# Fitting a nanobody to an acidic, helical surface

How does a binder grip a surface where small hydrophobic side chains lie scattered among glutamines and acids? Polar groups are comfortable in water, and covering them costs energy unless they find new partners. This is the problem posed by a largely helical site on immunity protein 51 of a polymorphic toxin system from Pseudomonadota.

Target sequence: MSDDRTDRSSYAPFILMDRNGHRSLLLAEPGMEAKQHLFAEREDQGWSGNGYDWGSLAQVVVAERLPQLQGRLRFDPEAGMLSVTGERADLEALGAAMRAVYRDDDALRDLLSRAELD

Starting nanobody: ELQLVESGGGLVQAGGSLTVSCAASGRTSSIIWMGWSRQAPGKERELVAGISRVGSTYYADTVKGRFTISRDNAKNTLYLQMNSLKPEDTAMYYCAANALSRRGKDVDYWGQGTQVTVSG

The two are predicted to dock like this:
Amino acid sequence: MSDDRTDRSSYAPFILMDRNGHRSLLLAEPGMEAKQHLFAEREDQGWSGNGYDWGSLAQVVVAERLPQLQGRLRFDPEAGMLSVTGERADLEALGAAMRAVYRDDDALRDLLSRAELD
Amino acid sequence: ELQLVESGGGLVQAGGSLTVSCAASGRTSSIIWMGWSRQAPGKERELVAGISRVGSTYYADTVKGRFTISRDNAKNTLYLQMNSLKPEDTAMYYCAANALSRRGKDVDYWGQGTQVTVSG
């Protein structure tokens, strides 16, 4: 009997995976594709809307809105998926903040306009 | 790359004040957050205070009301003003920064540390 506390709804489209001691907040390609058009507005700045980009955006959200989480998360991006590892309470806070940003196109555009990729 | 250099540590009596500074040099334009962590002997490193590029601040409960973080953007210098110091504040104080990269893997940058010792 596995220990599975995965939450697929409270932070949708982000999935809070919590199975057998492994905890992560995930965003898969359908969730990223649904917002790709906003990233395309800044293609000349290097944004493409993939998992690396969502990872950078999540780090900005932590720095600006959840500074108590600084240094407590491990970002594990790949082109097809954002994945963030950490303690469950920290991932719940991140999930709520990221869902709020995800559902607010003006907030997302604002964050993208202020983030500088190296 | 980014370099962080702390200064201003020293010995101070309980109840006293001290300012520590962190000079950032190199690729500073991608910094989104800077902060101070401290580590006392035998203890885990603790985030003490932080400030985002847009000015959002954080303070650990143990230092609220006594410490003030600030940044001089023109000098790329981070400050921590420490007032009403207690022996429990004795620690090595480290400057830290988070900077974005196109590869999506940001490593926190750390300074060498500056020792603060509070006697009495």

Every structure and every effect on binding here is computed by a predictive model, not measured. Residues are numbered sequentially along each chain, without an antibody numbering scheme.

All three binding loops meet the target at the start. In CDR1, Ile32 and Trp33 cover parts of the target from Gln59 to Gln70, and Arg27 forms a salt bridge with the target's terminal Asp118. CDR2 lies over target Glu64, Pro67 and Gln68, while CDR3 reaches from target Ser56 to the C-terminal tail. Each variant is made from the best design so far, called the working design, and compared with it.

## CDR1 and the later stretch of CDR3

What happens on changing tryptophan 33 to glycine in CDR1 and glycine 104 to serine in CDR3? The variant ranks far worse. Trp33 rests against target Ala63 and Gln70, whereas Gly104 only grazes the area around target Tyr52. The variant cannot be placed reliably, and losing the large ring is the likelier cause, although the edits are not separated.

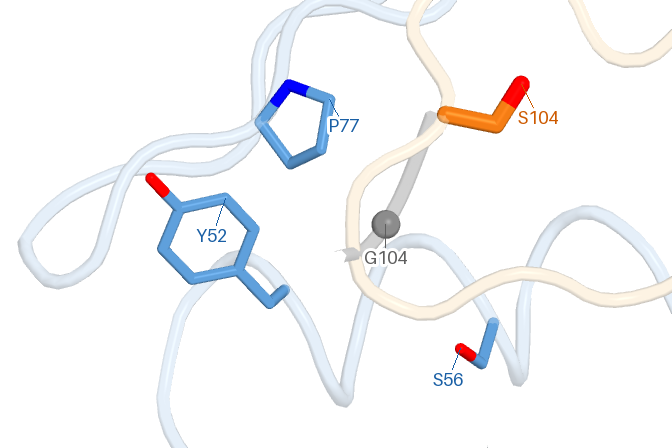
Glycine 104 to serine, with the old residue in gray, the new in orange, and target Tyr52, Ser56 and Pro77 in blue. These views use one predicted model apiece and draw its polar contacts as dashes; the discussion ignores those that don't recur across predictions.

How does the design respond to isoleucine 32 to leucine in CDR1, with aspartate 106 to tyrosine in CDR3? The result is a large predicted loss. Ile32 sits against target Gln59, Val60 and Ala63, and Asp106 brushes that same glutamine. Leucine's different branching or tyrosine's bulk could spoil the fit, but there is no dependable structure to decide between them.

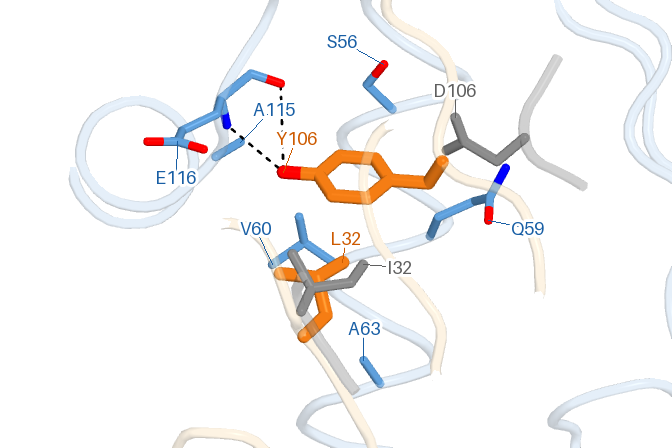
Aspartate 106 to tyrosine and isoleucine 32 to leucine, near target Ser56, Gln59, Val60 and Ala63.

What about lysine 105 to glycine and aspartate 106 to proline, both in CDR3? This pair ranks better and enters the working design. Lys105 has no steady partner and Asp106 hardly reaches the target. Afterwards, Gly105 skims target Tyr52 and Ser56, and Pro106 settles against target Gly55, Ser56 and Gln59. A closer-lying loop and the removal of an acid near an acidic target may both contribute.

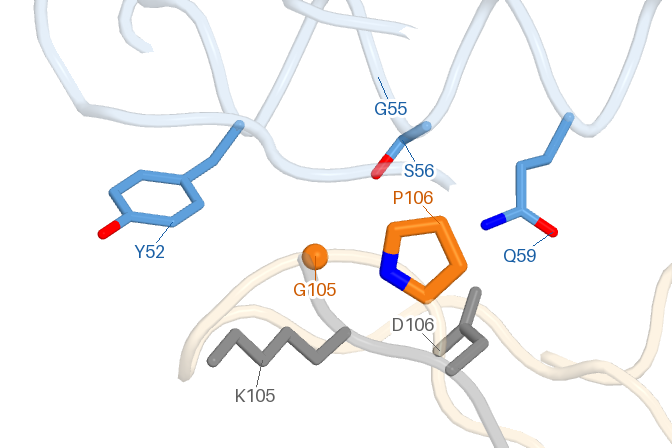
Lysine 105 to glycine and aspartate 106 to proline, beside target Tyr52, Gly55, Ser56 and Gln59.

What follows from tryptophan 33 to asparagine, together with leucine 100 to isoleucine in CDR3? A large loss is predicted, with no trustworthy placement of the binder. In the working design, Leu100 spans target Ser56 and Val60 on the helix and Ala115 and Leu117 on the tail. Reshaping this bridge could be costly, as could trading the tryptophan ring for a small amide.

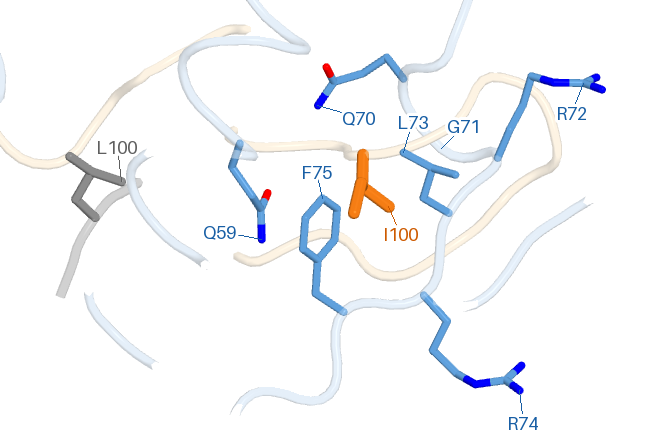
Leucine 100 to isoleucine, overlaid on the earlier design's pose, with target Gln59 and Gln70 through Phe75.

What does tryptophan 33 to glycine do alone? It ranks far worse, and the complex loses any clear arrangement. Here the effect belongs to a single position. Glycine leaves no side chain to cover target Ala63 and Gln70, which suggests that the ring serves as an anchor, perhaps also supporting its own loop.

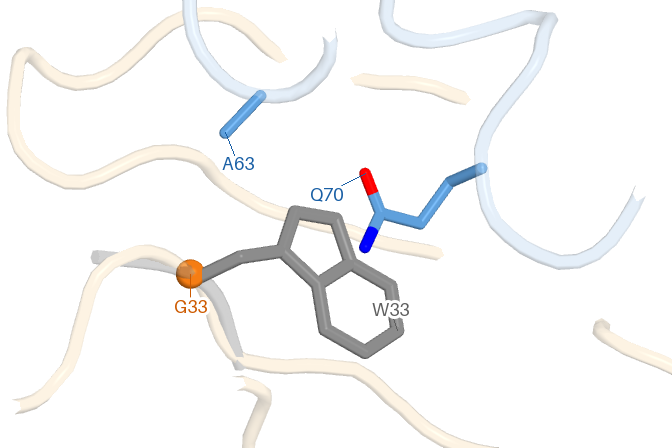
Tryptophan 33 to glycine, overlaid on the earlier design's pose, with target Ala63 and Gln70.

How does one edit in each loop fare: isoleucine 32 to glutamate, serine 56 to threonine and serine 101 to glycine? Together they bring a large predicted loss. Binder Ser56 hydrogen-bonds to the backbone of target Glu64, and binder Ser101 lightly touches the tail. The variant's contacts are uncertain, but Glu32 is a plausible culprit, since it puts a charge where isoleucine covers target Gln59 and Val60.

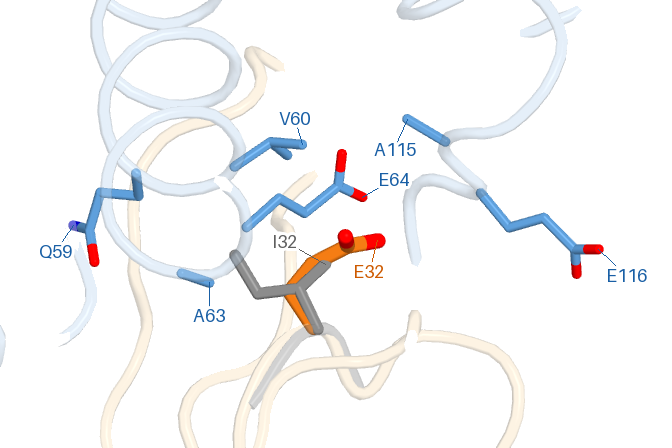
Isoleucine 32 to glutamate, overlaid on the earlier design's pose, with target Gln59, Val60, Ala63 and Glu64.

## The CDR2 edge and the target's tail

What comes of tyrosine 58 to glutamine in CDR2, with serine 101 to arginine in CDR3? The variant ranks about the same and is not kept. Tyr58 lies on target Pro67 and Gln68, while Gln58 touches target Pro67 and Gln70 and hydrogen-bonds to the proline's backbone. Position 101 stays in faint contact with the tail. Elsewhere, binder Ser52 loses its packing against target Glu64, and binder Arg53 its hydrogen bond to the backbone of target Arg114.

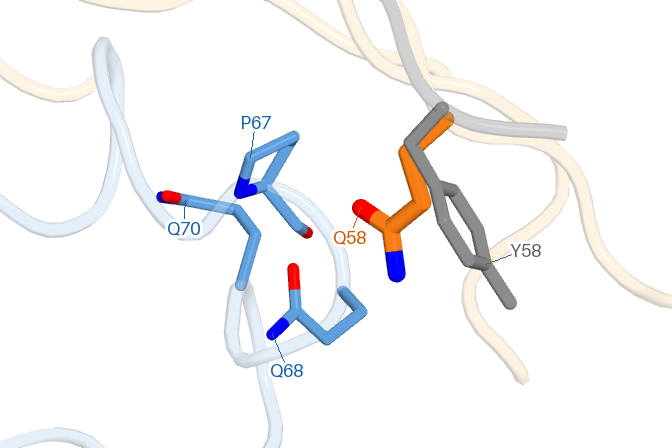
Tyrosine 58 to glutamine, beside target Pro67, Gln68 and Gln70.

And serine 101 to arginine by itself? This is a predicted gain, and it is carried forward. The contacts do not explain it: arginine, like serine, only grazes target Leu117 and Asp118, and the binder's Arg53 bond again disappears. Longer-range attraction to the acidic tail is one possibility. The comparison also implies that the binder's Gln58 cancels this benefit in the previous variant, despite its new hydrogen bond.

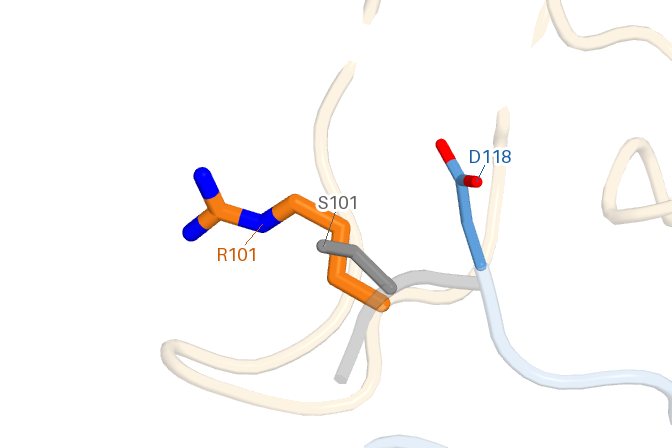
Serine 101 to arginine, near target Asp118.

Where do valine 54 to arginine in CDR2 and leucine 100 to glutamate leave the design? It ranks far worse, without a reliable binding geometry. Val54 leans on target Glu64, while Leu100 contacts target Ser56, Ala115 and Leu117 and shares a backbone hydrogen bond with Asp118. Arginine might suit its acidic neighbor, but Glu100 would bring negative charge into a partly hydrophobic spot beside the acidic tail.

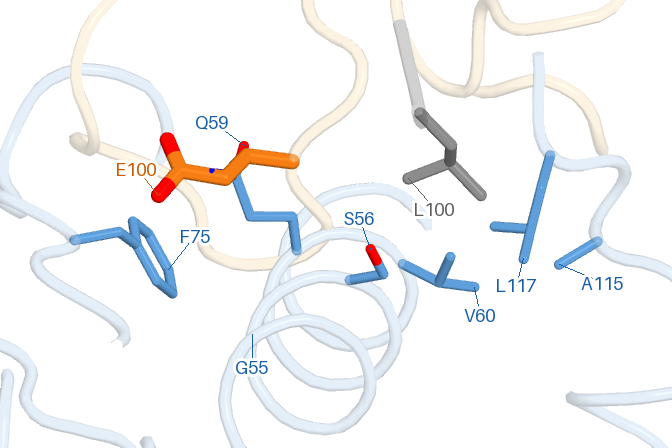
Leucine 100 to glutamate, overlaid on the earlier design's pose, with target Ser56, Val60, Ala115 and Leu117.

What if tryptophan 33 to glycine accompanies two CDR2 edits, serine 56 to threonine and threonine 57 to isoleucine? The predicted loss is large, and no convincing complex emerges. Beforehand, binder Ser56 bonds to target Glu64 and binder Thr57 just reaches target Pro67. Removing the tryptophan is already enough for such a loss, so this says little about the CDR2 edits.

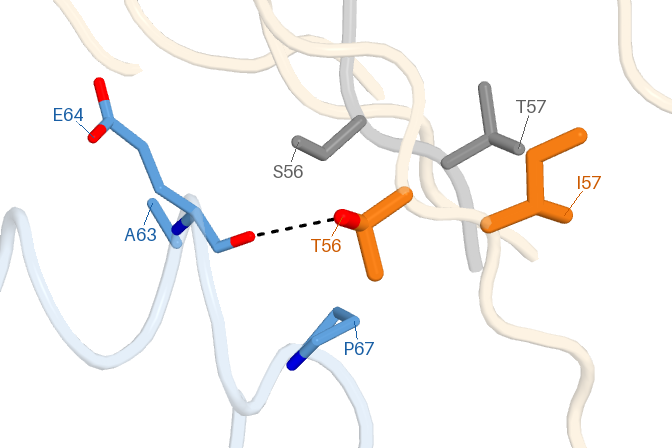
Serine 56 to threonine and threonine 57 to isoleucine, near target Ala63, Glu64 and Pro67.

How do serine 30 to histidine in CDR1 and asparagine 98 to glutamine in CDR3 perform? They rank far worse. Ser30 touches target Asp118, whereas His30 covers target Glu116 through Asp118 and hydrogen-bonds to the tail's backbone. Binder position 98 trades a faint contact with target Gln59 for a hydrogen bond to Gln70. These richer contacts do not account for the loss.

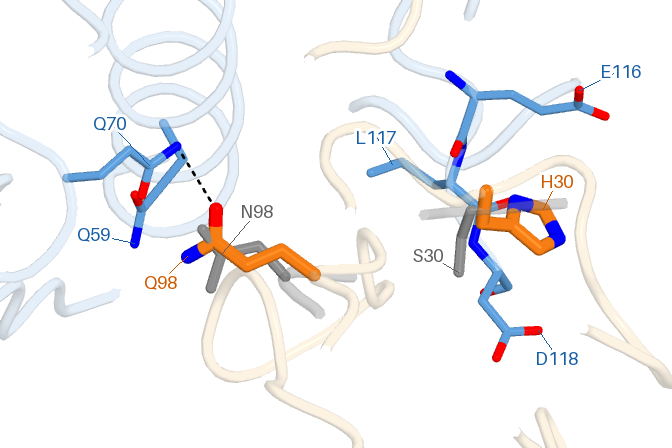
Serine 30 to histidine and asparagine 98 to glutamine, with target Gln59, Gln70 and Glu116 through Asp118.

## Along the target's central helix

What is the effect of glycine 104 to serine with proline 106 to threonine in CDR3? A gain is predicted, and both join the working design. Ser104, like the glycine, only brushes target Tyr52. Thr106 gives up proline's contact with target Gly55, stays against Ser56 and Gln59, and adds a hydrogen bond to Gln59, which proline's side chain cannot make. Binder Ser29, Ser56 and Arg102 also gain contacts with target Glu116, Pro67 and Gly46, respectively, so the benefit may be spread out.

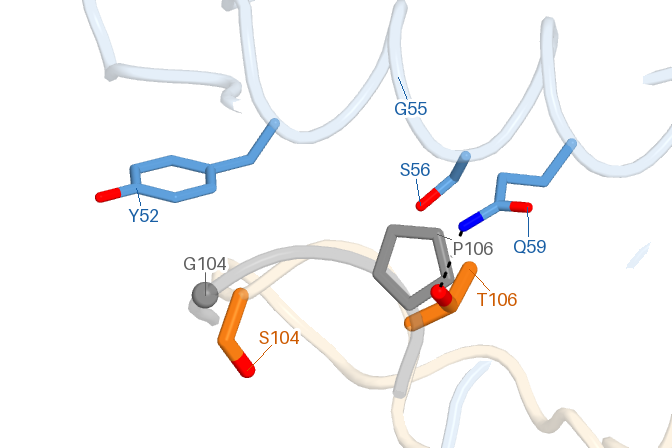
Proline 106 to threonine and glycine 104 to serine, beside target Tyr52, Gly55, Ser56 and Gln59.

How does tryptophan 33 to phenylalanine fare alongside arginine 101 to serine? The variant ranks worse. Phe33 still covers target Ala63 and Gln70, and Ser101 makes only glancing contacts. Binder Leu100 picks up target Val60, but the contacts just gained by binder Ser29, Ser56 and Arg102 vanish. A smaller aromatic ring seems able to preserve the binding mode, and the loss could come from either edit.

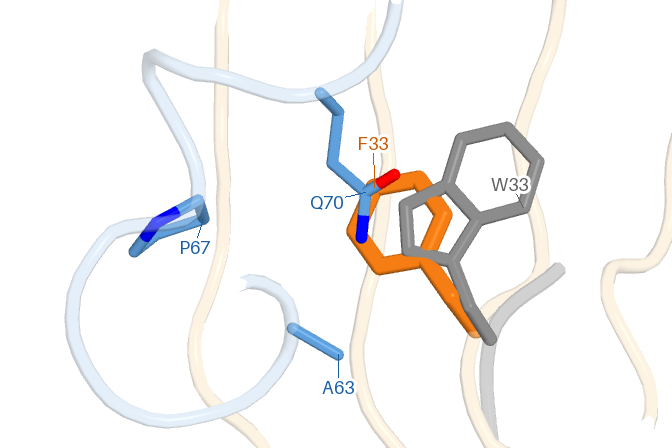
Tryptophan 33 to phenylalanine, near target Ala63, Pro67 and Gln70.

What results from combining tryptophan 33 to glycine, serine 56 to threonine and threonine 106 to proline? This gives a large predicted loss and an unresolved placement. The variant lacks both the ring over target Ala63 and Gln70 and the hydroxyl beside target Gln59. The missing ring alone could explain the outcome.

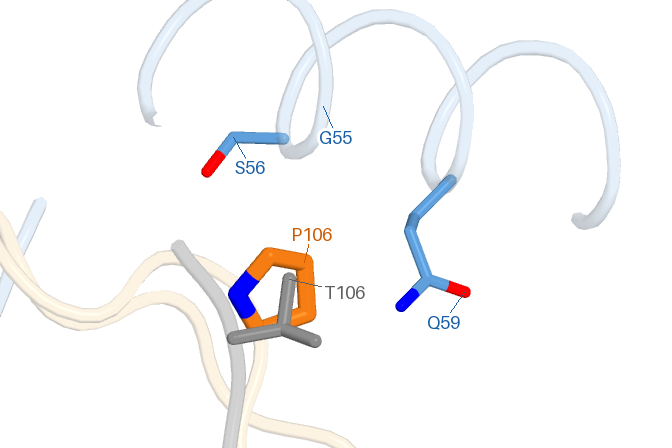
Threonine 106 to proline, overlaid on the earlier design's pose, with target Gly55, Ser56 and Gln59.

What about serine 52 to threonine in CDR2 and arginine 103 to lysine in CDR3? Although both edits are conservative, the variant ranks far worse and cannot be positioned with confidence. Ser52 fits against target Ala63 and Glu64, where an extra methyl group might crowd the helix. Arg103 only skims target Gly46, Ser48 and Tyr52, but its role cannot be excluded.

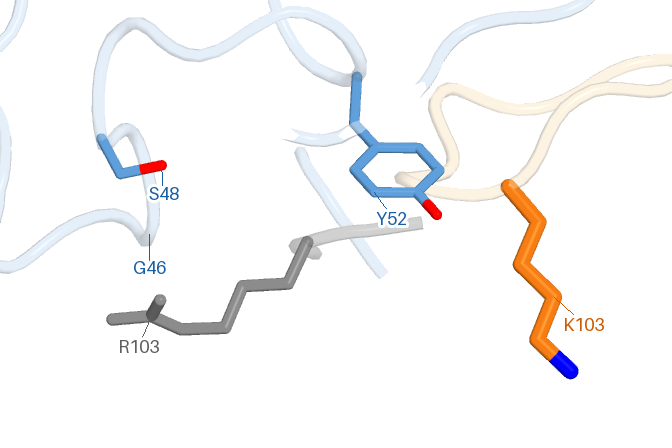
Arginine 103 to lysine, overlaid on the earlier design's pose, with target Gly46, Ser48 and Tyr52.

How does the design take isoleucine 32 to leucine, valine 54 to isoleucine and serine 56 to threonine? The predicted loss is large, leaving no reliable contacts to inspect. In the working design, Ile32 lies on target Gln59 and Val60, and both CDR2 residues meet target Glu64. Leucine at binder position 32 has now appeared in two large losses, hinting that shape matters there.

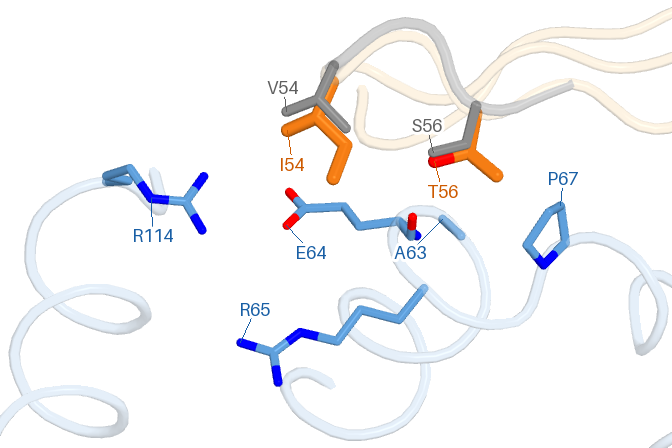
Valine 54 to isoleucine and serine 56 to threonine, overlaid on the earlier design's pose, with target Ala63, Glu64, Pro67 and Arg114.

What if valine 54 to isoleucine and serine 56 to threonine come with aspartate 108 to threonine in CDR3? This variant ranks better and becomes the working design. Ile54 and Thr56 keep their predecessors' contacts, including the hydrogen bond to the backbone of target Glu64. Position 108 has no steady contact before or after, though removing its charge may ease repulsion. Binder Thr106 shifts its hydrogen bond from target Gln59 to target Ser56, and binder Ser29 stops packing against target Glu116. No single edit can take the credit, but Leu32 now looks more likely to explain the previous loss.

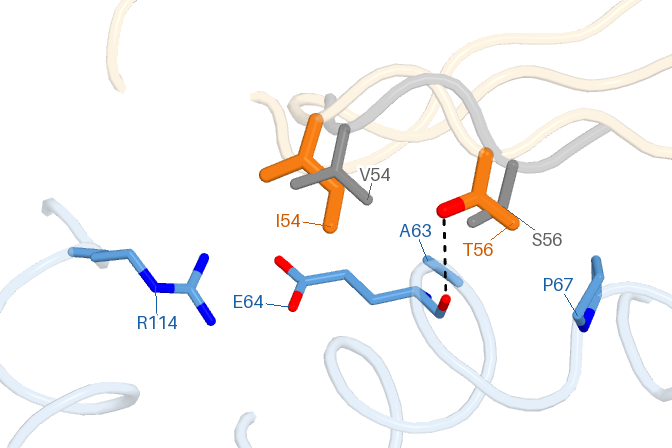
Valine 54 to isoleucine and serine 56 to threonine, beside target Ala63, Glu64, Pro67 and Arg114.

What does threonine 106 to proline do on its own? It ranks far worse. Proline lies against target Gly55, Ser56 and Gln59 but cannot supply threonine's hydrogen bond to that serine, and it also constrains the loop. Proline features in an earlier gain, where it replaces aspartate, yet in this setting a small, neutral hydrogen-bonding residue appears to fit much better.

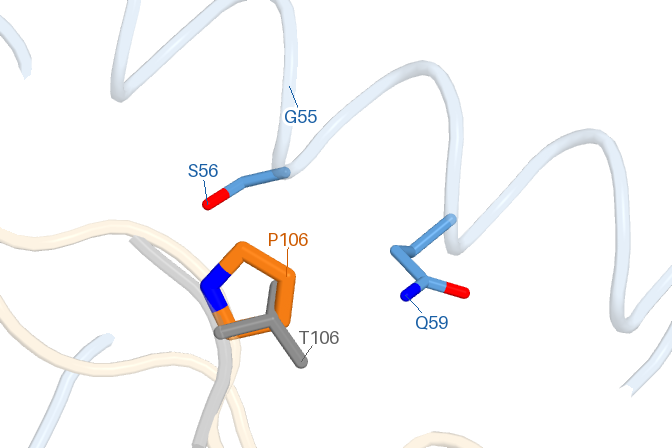
Threonine 106 to proline, beside target Gly55, Ser56 and Gln59.

## The whole interface

The best design overall is the working design that gains Ile54, Thr56 and Thr108, while retaining Arg101, Ser104, Gly105 and Thr106 from earlier edits. It ranks far better than the start, and its interface is predicted with confidence.

Final nanobody: ELQLVESGGGLVQAGGSLTVSCAASGRTSSIIWMGWSRQAPGKERELVAGISRIGTTYYADTVKGRFTISRDNAKNTLYLQMNSLKPEDTAMYYCAANALRRRSGTVTYWGQGTQVTVSG

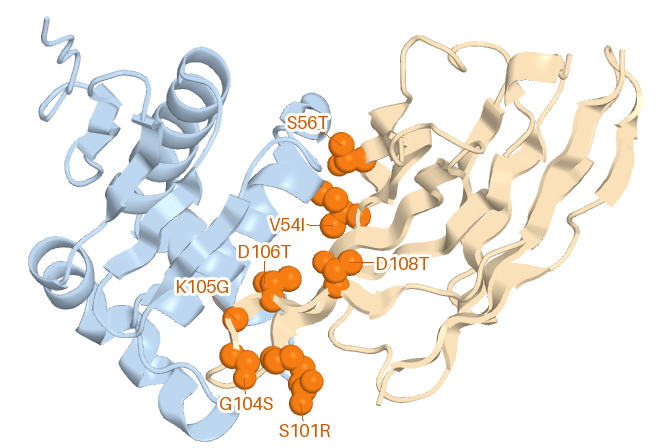
The final complex, with the target in pale blue, the binder in pale orange, and side chains that differ from the start as orange spheres.

The predictions favor a binder with hydrophobic groups along the helix: Ile32 against target Gln59 and Val60, a large aromatic at 33 over target Ala63 and Gln70, and Leu100 bridging helix and tail. Single edits support tryptophan over glycine at binder position 33, threonine over proline at 106, and arginine over serine at 101, beside the acidic tail. The other preferences are inferred from combined edits.

Around this center, the modelled interface favors a small Ser52, with Ile54 and Thr56 at target Glu64 and Tyr58 over target Pro67 and Gln68. Binder Arg27 and Arg102, never edited, engage target Asp118. The predictions argue against stripping the ring from binder position 33 and, less directly, against acids or altered branching at 32 and 100. Extra contacts and conservative edits are no assurance of a predicted gain on this surface.